Researcher: The target is a TubC N-terminal docking domain-containing protein from Planctomycetota, with the sequence MNNIQKLIHTIQYLGYRVLLEGDKIKLKFIGKDDPPKEASTIINEVKQNKDMVIEYLRNISQMDEIFQQAVNKINEGYPDLTIRYISKTFPKLYKKALIDEDKINTLWNEGKDVKAFEKAVNEWRKTQMKFIKLFHAKKNIDDKKDKEYNPSNRKPDPCQGLGKEEKEHGTV

The starting minibinder is MSKRVRERLIFVRLALKEIPDSPEYEPFRKAFEELEKAIKKYGDKLTKENLEKIFEKYAPYLSAVQRIKLKRVIKRLLQIS

The two are predicted to dock like this:
């Protein structure tokens, strides 16, 4: 962890939100009570390192934008999937996603290499889009097998809020 | 309560405030509540393994975005000295 990153993380841990508005650093206390007295020392170090803090915060702002744009692209064409189904059905791809996500977090936390971060986010997005395609293909196969296997055992689809089963109730 | 434990608690509680109060965020909120409980329970004896176990417990119920955010918080908690 570099000195600027450590400085910003420390002031955040003391209850401050750190914002960049143009060339001005804003420190907003959002903690429960009064600011801790040790915060004044850390705030002075932020002031003494203003230019490097601004550069770090600009890198983070660019990374935040890159990540949000990638999330928007996923949501536009491919809504979030049923998360539990994906981890059970595609465990190797799920583990790859966790590795990709850890790389994103490492680069994000360092706050230095925006281009490497963008590349890592793009690889993550491609993996998520592959999940979406495989999810829909697998679901179509599973739905066809259910219809072919035993239609007489099928009650009305439970996802319709019921009209199912019954059981037993169908014989009464 | 040590300075490290206090800083970790403040950080997790600030993160909790930003989690929307809706059903799709419920497992995400529970993961952060367990982070807070683990910090209180273990104090300065809190380990990387304690936090990673919480991640593994909740990760299958989280969206990819939620997993990234939870892991980011865990990495930050481990960096507090």
């Amino acid at each position: 962890m570099n000195n600027i990153q450590k400085l910003i993380h420390t002031i955040q841990y003391l209850g401050y939100r750190v914002l960049l508005e143009g060339d001005k650093i804003k420190l907003k206390f959002i903690g429960k009570d009064d600011p801790p007295k040790e915060a004044s020392t850390i705030i002075n170090e932020v002031k003494q390192n203003k230019d490097m803090v601004i550069e770090y915060l600009r890198n983070i702002s660019q990374m935040d934008e890159i990540f949000q744009q990638a999330v928007n692209k996923i949501n536009e064409g491919y809504p979030d999937l049923t998360i539990r189904y994906i981890s059970k059905t595609f465990p190797k791809l799920y583990k790859k996603a966790l590795i990709d996500e850890d790389k994103i977090n490492t680069l994000w936390n360092e706050g230095k290499d925006v281009k490497a971060f963008e590349k890592a986010v793009n690889e993550w997005r491609k993996t998520q889009m592959k999940f979406i395609k495989l999810f829909h293909a697998k679901k179509n196969i599973d739905d066809k097998k259910d219809k072919e296997y035993n239609p007489s055992n099928r009650k009305p689809d439970p996802c319709q809020g019921l009209g199912k089963e019954e059981k037993e109730h169908g014989t009464v | 309560m040590s300075k490290r434990v206090r800083e970790r608690l403040i950080f997790v509680r600030l993160a909790l405030k930003e989690i929307p109060d809706s059903p799709e965020y419920e497992p995400f909120r529970k993961a952060f509540e367990e982070l807070e409980k683990a910090i209180k329970k273990y104090g300065d004896k809190l380990t990387k393994e304690n936090l990673e176990k919480i991640f593994e417990k909740y990760a299958p119920y989280l969206s990819a975005v939620q997993r990234i955010k939870l892991k980011r918080v865990i990495k930050r908690l481990l960096q507090i000295s």

Modeller: All structures and binding effects here are model predictions, not experimental findings.

Researcher: The first step changes the binder's leucine 62 to glutamine, in a loop, and alanine 64 to leucine, in helix 4. Would you expect that to destabilise the complex?

Modeller: Yes, it is likely destabilised greatly, and no reliable pose emerges. In the starting design, Leu62 only grazes the target's Ile83, while Ala64 rests against the target's Trp124. Leucine may be too bulky for that spot, but the two mutations cannot be separated.

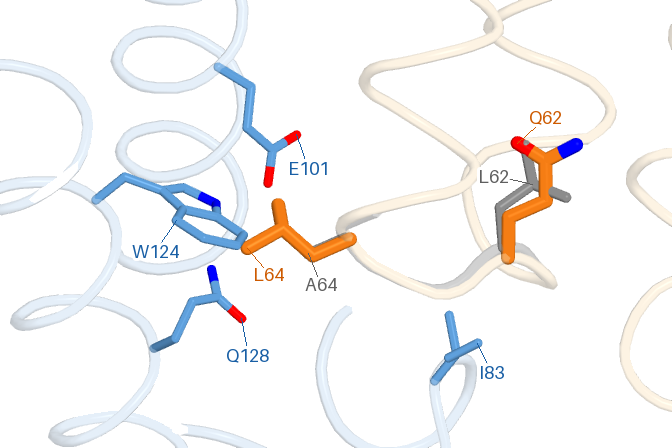
Leucine 62 to glutamine and alanine 64 to leucine, overlaid on the earlier pose near Ile83 and Trp124, with old side chains gray, new ones orange and target residues blue. Here and below, any dashes link polar atoms that lie close in one sampled model; a bond that most other predictions lack is treated as absent in the text.

Researcher: Does changing phenylalanine 55 to tyrosine, in helix 3, and arginine 72 to tyrosine, in helix 4, make the binder stickier?

Modeller: No, it is predicted to be far less sticky, with no dependable placement. Phe55 brushes the target's Leu98, and Arg72 lies against its Trp108. The added hydroxyl at 55 or the swap of a flexible cation for a rigid ring at 72 could be responsible.

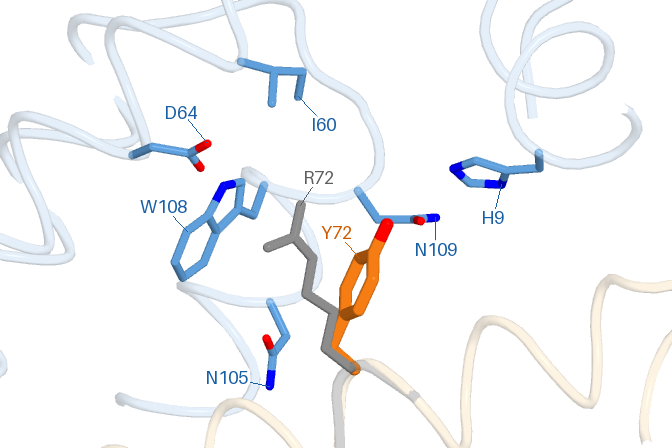
Arginine 72 to tyrosine, overlaid on the earlier pose near the target's Asn105, Trp108 and Asn109.

Researcher: With arginine 72 to tyrosine and arginine 67 to methionine, both in helix 4, is binding tightened or loosened?

Modeller: Loosened, by the look of the prediction, and the pose is again uncertain. Arg67 lays its chain against the target's Tyr94 and Leu98 and forms a salt bridge with Glu101. Methionine could imitate the packing but not the charge, though Tyr72 may also contribute.

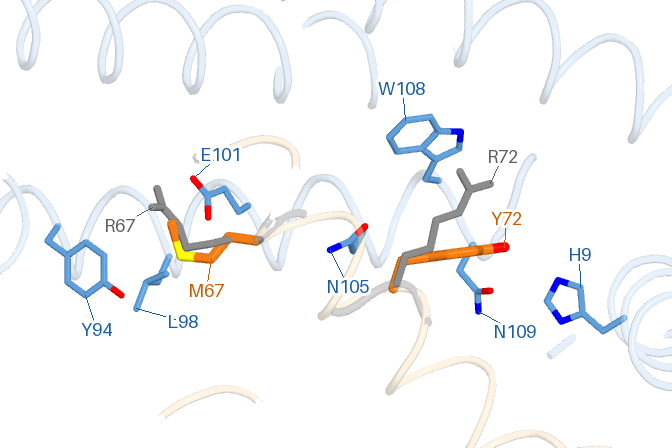
Arginine 67 to methionine and arginine 72 to tyrosine, overlaid on the earlier pose near the target's Tyr94, Glu101 and Trp108.

Researcher: Is it correct to say that arginine 67 to asparagine, alone, outperforms the starting design?

Modeller: No, it is predicted to underperform badly and finds no convincing pose. Asparagine is short and neutral, so it probably loses both the reach to the target's Tyr94 and Leu98 and the pairing with Glu101.

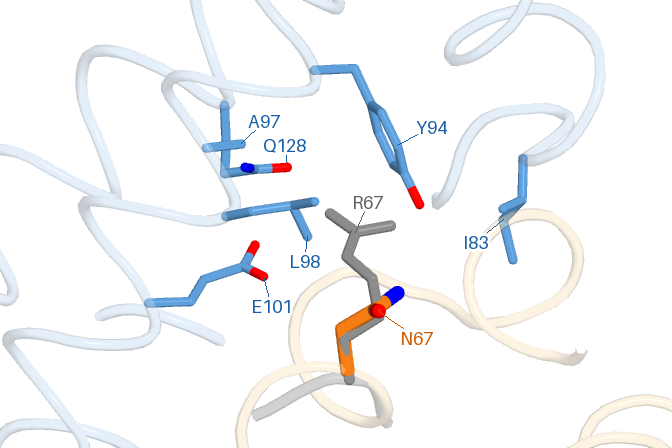
Arginine 67 to asparagine, overlaid on the earlier pose near the target's Tyr94, Leu98 and Glu101.

Researcher: Would you expect alanine 59 to tyrosine, in helix 3, to destabilise the complex?

Modeller: Yes, it is likely much less stable, with no settled arrangement. Ala59 just reaches the target's Tyr94. A large ring there may crowd the interface or disturb the binder's own packing.

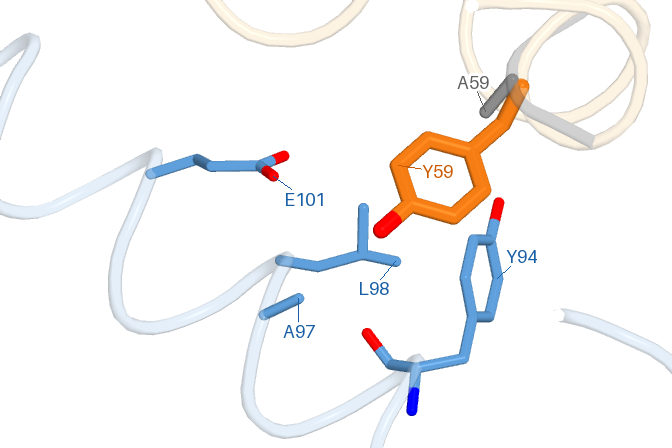
Alanine 59 to tyrosine, overlaid on the earlier pose near the target's Tyr94 and Leu98.

Researcher: Does isoleucine 68 to lysine, in helix 4, make it stickier?

Modeller: No, far less sticky in the prediction, and no pose is trustworthy. Ile68 nestles among the target's Phe67, Glu101, Trp108 and Trp124, and its backbone hydrogen bonds to Asn105. Burying a charge in this largely aromatic pocket is probably costly, even with a glutamate nearby.

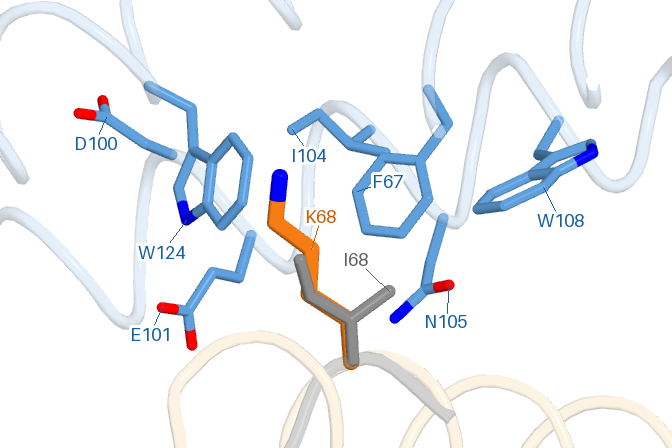
Isoleucine 68 to lysine, overlaid on the earlier pose near the target's Phe67, Trp108 and Trp124.

Researcher: With alanine 64 to leucine and arginine 76 to histidine, also in helix 4, is binding tightened or loosened?

Modeller: Greatly loosened, the model suggests, with no clear pose. Arg76 packs against the target's His9 and Tyr13 and hydrogen bonds to Gln12 and Tyr13, which the shorter histidine may struggle to match. Both variants carrying Leu64 fare badly, hinting at crowding beside the target's Trp124, but neither isolates it.

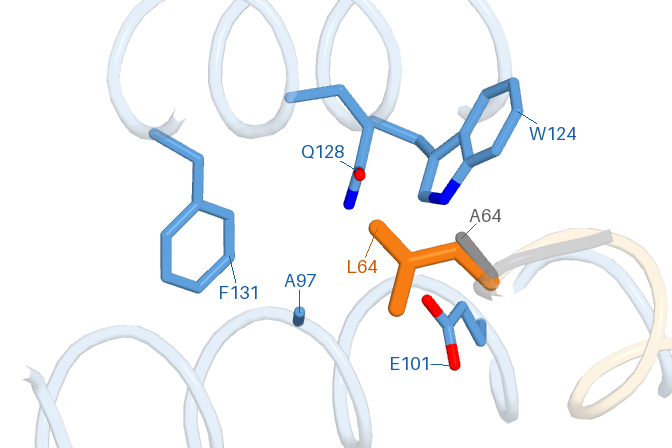
Alanine 64 to leucine, overlaid on the earlier pose near the target's Glu101, Trp124 and Gln128.

Researcher: Does tyrosine 61 to asparagine, in the loop before helix 4, outperform the starting design?

Modeller: Yes, it is predicted to, and it becomes the current lead. Tyr61 leans on the target's Arg84, whereas Asn61 hardly reaches it. Reduced contact does not explain a gain, although asparagine often suits turns and may help the loop settle.

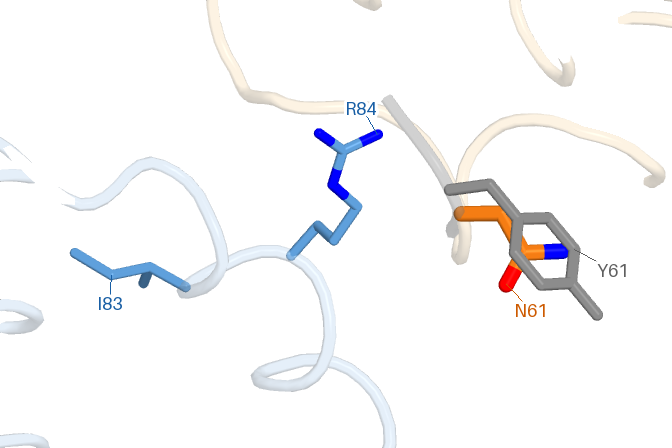
Tyrosine 61 to asparagine, with the target's Ile83 and Arg84.

Researcher: Would you expect lysine 69 to aspartate, in helix 4, to destabilise that complex?

Modeller: Yes, likely severely, and the placement becomes unreliable. In the current lead, Lys69 packs against Glu168, near the target's C-terminus, and forms a salt bridge with it. Aspartate could turn that attraction into repulsion, and it also suits helices poorly.

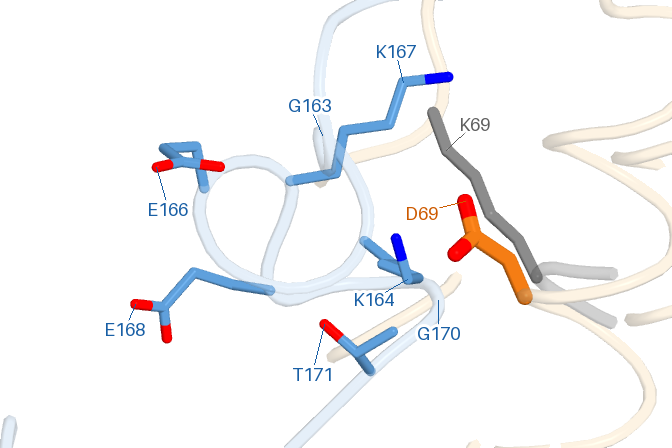
Lysine 69 to aspartate, with the target's Glu166, Lys167 and Glu168.

Researcher: Does lysine 57 to glutamate, in helix 3, with alanine 64 to glycine make the binder stickier?

Modeller: Yes, stickier by prediction, and both mutations join the current lead. Position 57 has no lasting target contact either way. Gly64 only skims the target's Glu101, Trp124 and Gln128, and the binder shifts so that its Val65 packs against Trp124. The binder's Phe55 leaves Leu98, and its Lys75 leaves Asn105. Removing the methyl group may allow a better seating, but the charge reversal at 57 could matter too.

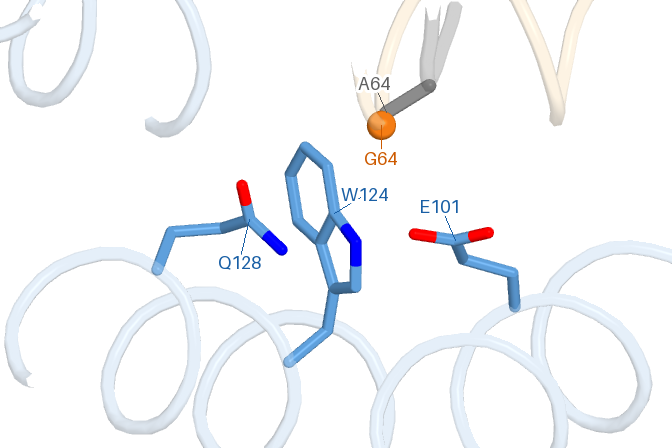
Alanine 64 to glycine, with the target's Glu101, Trp124 and Gln128.

Researcher: With isoleucine 68 to leucine, is binding tightened or loosened?

Modeller: Sharply loosened, going by the prediction. Leu68 keeps the target's Phe67, Glu101 and Trp124 and adds Ile104 and a backbone hydrogen bond to Asn105, but it loses Trp108 as the pose moves. The two side chains are isomers, so the pocket seems to read shape as well as greasiness.

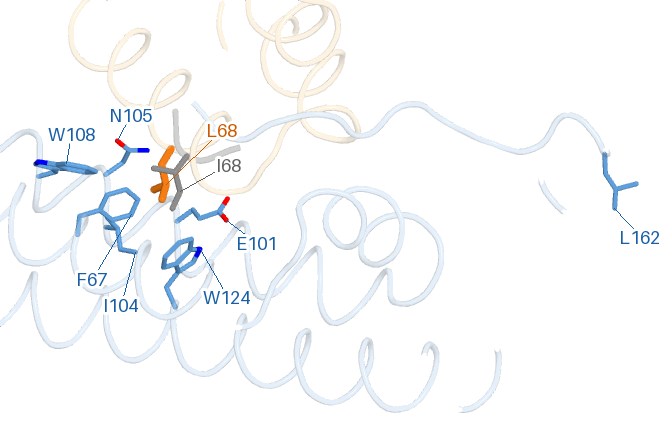
Isoleucine 68 to leucine, with the target's Phe67, Ile104, Trp108 and Trp124.

Researcher: Is it fair to say that isoleucine 68 to leucine plus arginine 72 to glutamine outperforms the current lead?

Modeller: No, it is predicted to underperform, though less severely than Leu68 alone. Leu68 again misses the target's Trp108, while Gln72 packs against it as arginine does. The pose shifts, and the binder's Glu24 and Asn61 gain backbone hydrogen bonds with the target's Arg84. Glutamine appears to offset part of the loss.

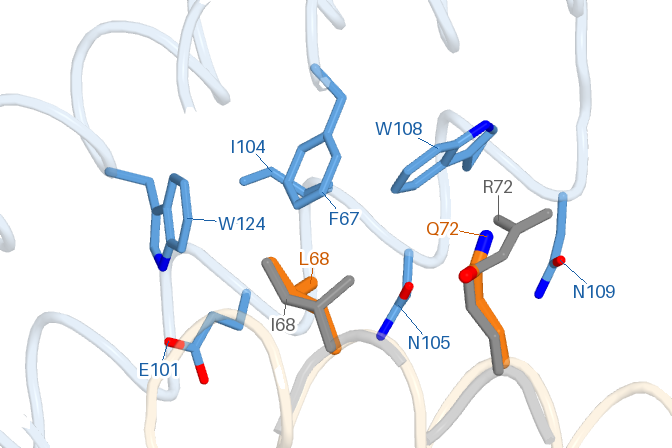
Isoleucine 68 to leucine and arginine 72 to glutamine, with the target's Phe67, Trp108 and Trp124.

Researcher: Would you expect glutamate 26 to lysine, in helix 2, to destabilise the complex?

Modeller: No, stability likely stays about the same, so the current lead stands. The pose moves, but neither residue holds a contact with the target, which probably explains why reversing the charge matters so little.

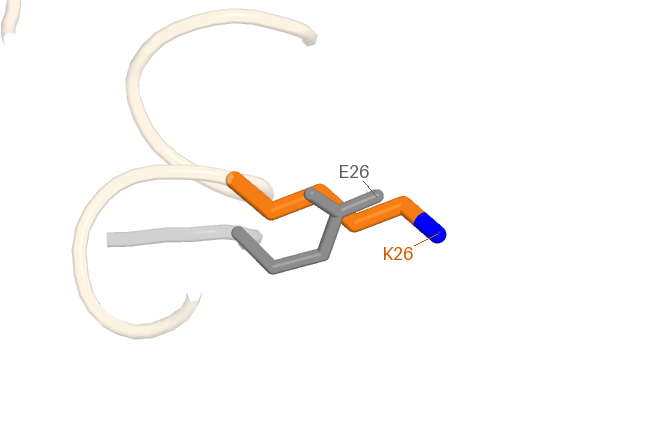
Glutamate 26 to lysine, with no target residue close enough to be drawn.

Researcher: Does proline 20 to serine, in the loop before helix 2, make it stickier?

Modeller: No, it is modelled as about equally sticky and is not kept. Neither residue engages the target consistently. Despite a shift in pose, proline's stiffness seems unnecessary here.

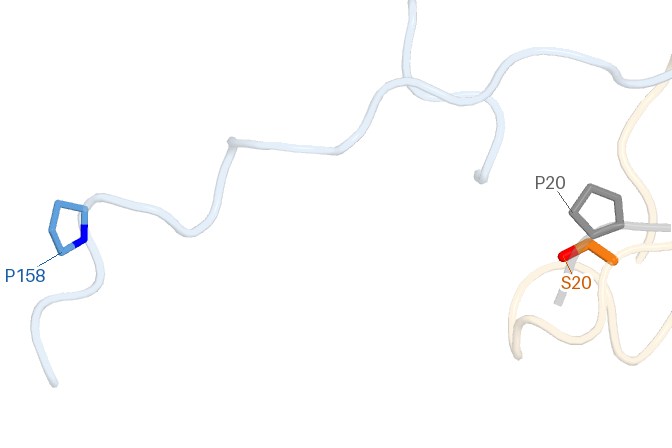
Proline 20 to serine, with the target's Pro158.

Researcher: With lysine 75 to histidine, in helix 4, is binding tightened or loosened?

Modeller: Tightened, the prediction indicates, and this becomes the current lead. Lys75 pairs with the target's Asp102 in the starting design, but by now it merely brushes Asn109. With the pose adjusted, His75 both packs against Asn109 and hydrogen bonds to it. A compact polar ring may suit that neutral amide better than a long, mobile cation.

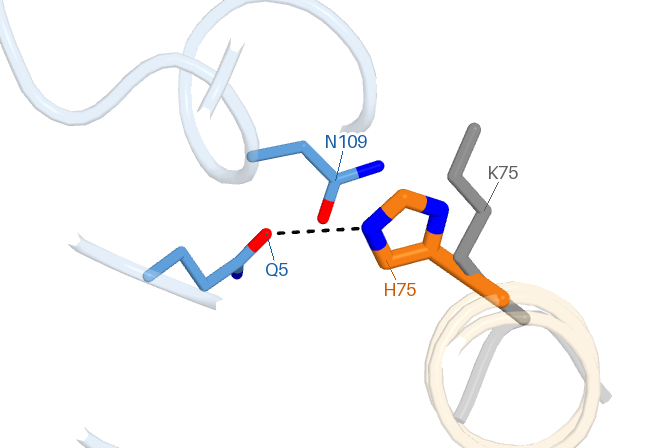
Lysine 75 to histidine, with the target's Gln5 and Asn109.

Researcher: Does glutamate 24 to aspartate, in helix 2, with arginine 72 to glutamine outperform the current lead?

Modeller: Yes, it is computed to bind better, and both are carried forward. Asp24 gives up glutamate's packing against the target's Leu81, keeps the backbone hydrogen bond with Arg84 and adds a salt bridge to it. Gln72 trades arginine's packing on the target's Trp108 for light touches on that residue and Asn105, while the binder's Ile68 regains its backbone bond to Asn105. Either mutation could supply the gain.

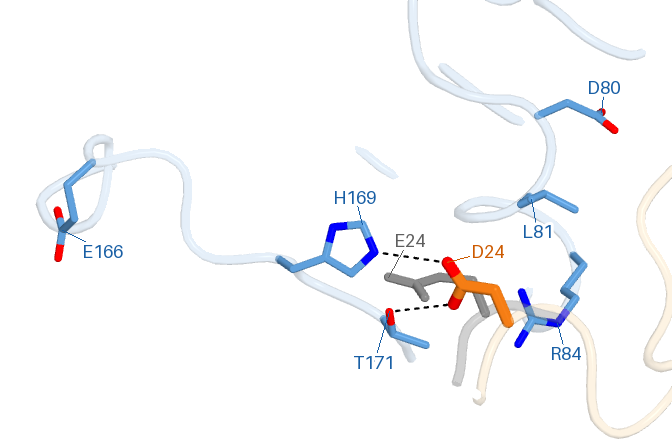
Glutamate 24 to aspartate, with the target's Asp80, Leu81 and Arg84.

Researcher: Would you expect proline 23 to alanine, with aspartate 24 to glutamate, to destabilise the complex?

Modeller: No, stability is likely about unchanged, and the current lead stays. Both positions lose their bonds to the target's Arg84, and Glu24 only grazes its Cys159 and Leu162. The binder's Arg76 gains a hydrogen bond to the target's Gln12, which may compensate.

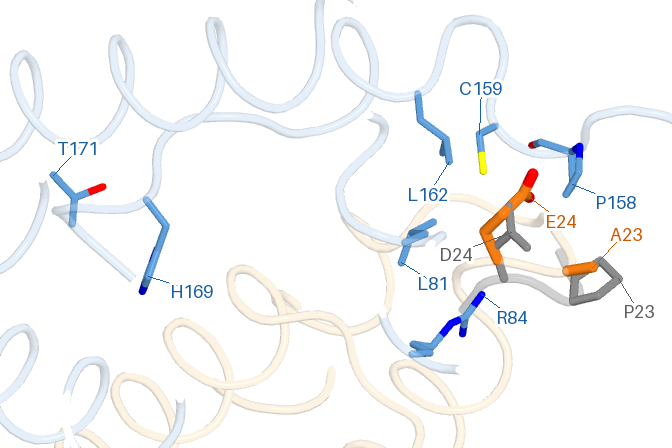
Proline 23 to alanine and aspartate 24 to glutamate, with the target's Arg84, Cys159 and Leu162.

Researcher: Does glutamate 7 to leucine, in helix 1, with aspartate 24 to serine make it stickier?

Modeller: No, about equally sticky in the model, so neither is kept. Leu7 only brushes the target's Tyr13, where glutamate packs, and Ser24 lets go of the target's Arg84. In the shifted pose, the binder's Asn61 packs against Arg84 and hydrogen bonds to it instead. The Asp24 salt bridge therefore looks replaceable.

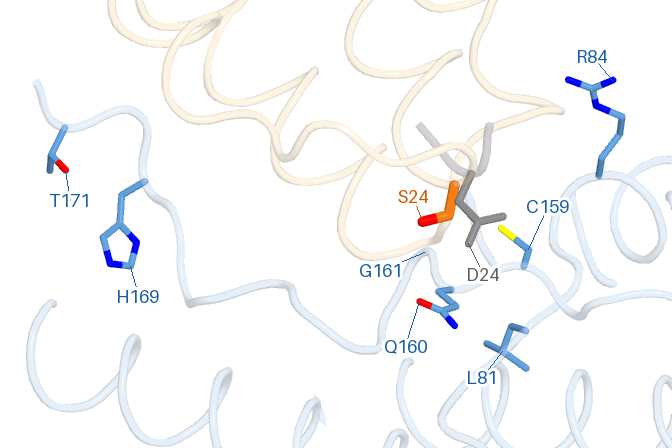
Aspartate 24 to serine, with the target's Leu81 and Arg84.

Researcher: Which design is best overall?

Modeller: The one carrying Asp24, Glu57, Asn61, Gly64, Gln72 and His75. It is predicted to bind far better than the start, with a confidently modelled interface. Its sequence is MSKRVRERLIFVRLALKEIPDSPDYEPFRKAFEELEKAIKKYGDKLTKENLEKIFEEYAPNLSGVQRIKLKQVIHRLLQIS

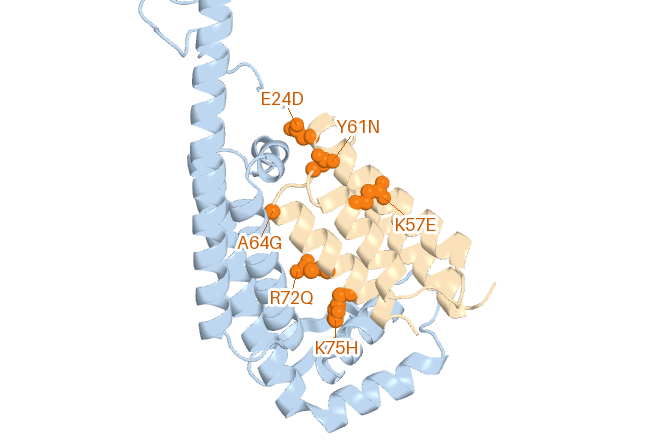
The final complex, with the target pale blue, the binder pale orange and side chains that differ from the start as orange spheres.

Researcher: What does this target want from a binder?

Modeller: The predictions favor an interface carried by helix 4. They favor isoleucine at 68, filling the target's pocket of Phe67, Trp108 and Trp124, with the binder's Val65 alongside on Val71 and Trp124. Position 67 suits a long cation that can lie on the target's Tyr94 and pair with Glu101, while the binder's Lys71 pairs with Asp102.

Further along, they favor histidine at 75, against the target's Gln5 and Asn109, with the binder's Arg76 and Gln79 meeting the area around His9. Small residues at 59 and 64 and asparagine at 61 fare well, as does glutamine at 72, although the gains at 64 and 72 come with other mutations. Binder positions 20, 23, 24 and 26 look forgiving.

They disfavor lysine or even leucine at 68, asparagine at 67, aspartate at 69 and tyrosine at 59. Leucine at 64 and tyrosine at 72 are also suspect, though neither appears alone.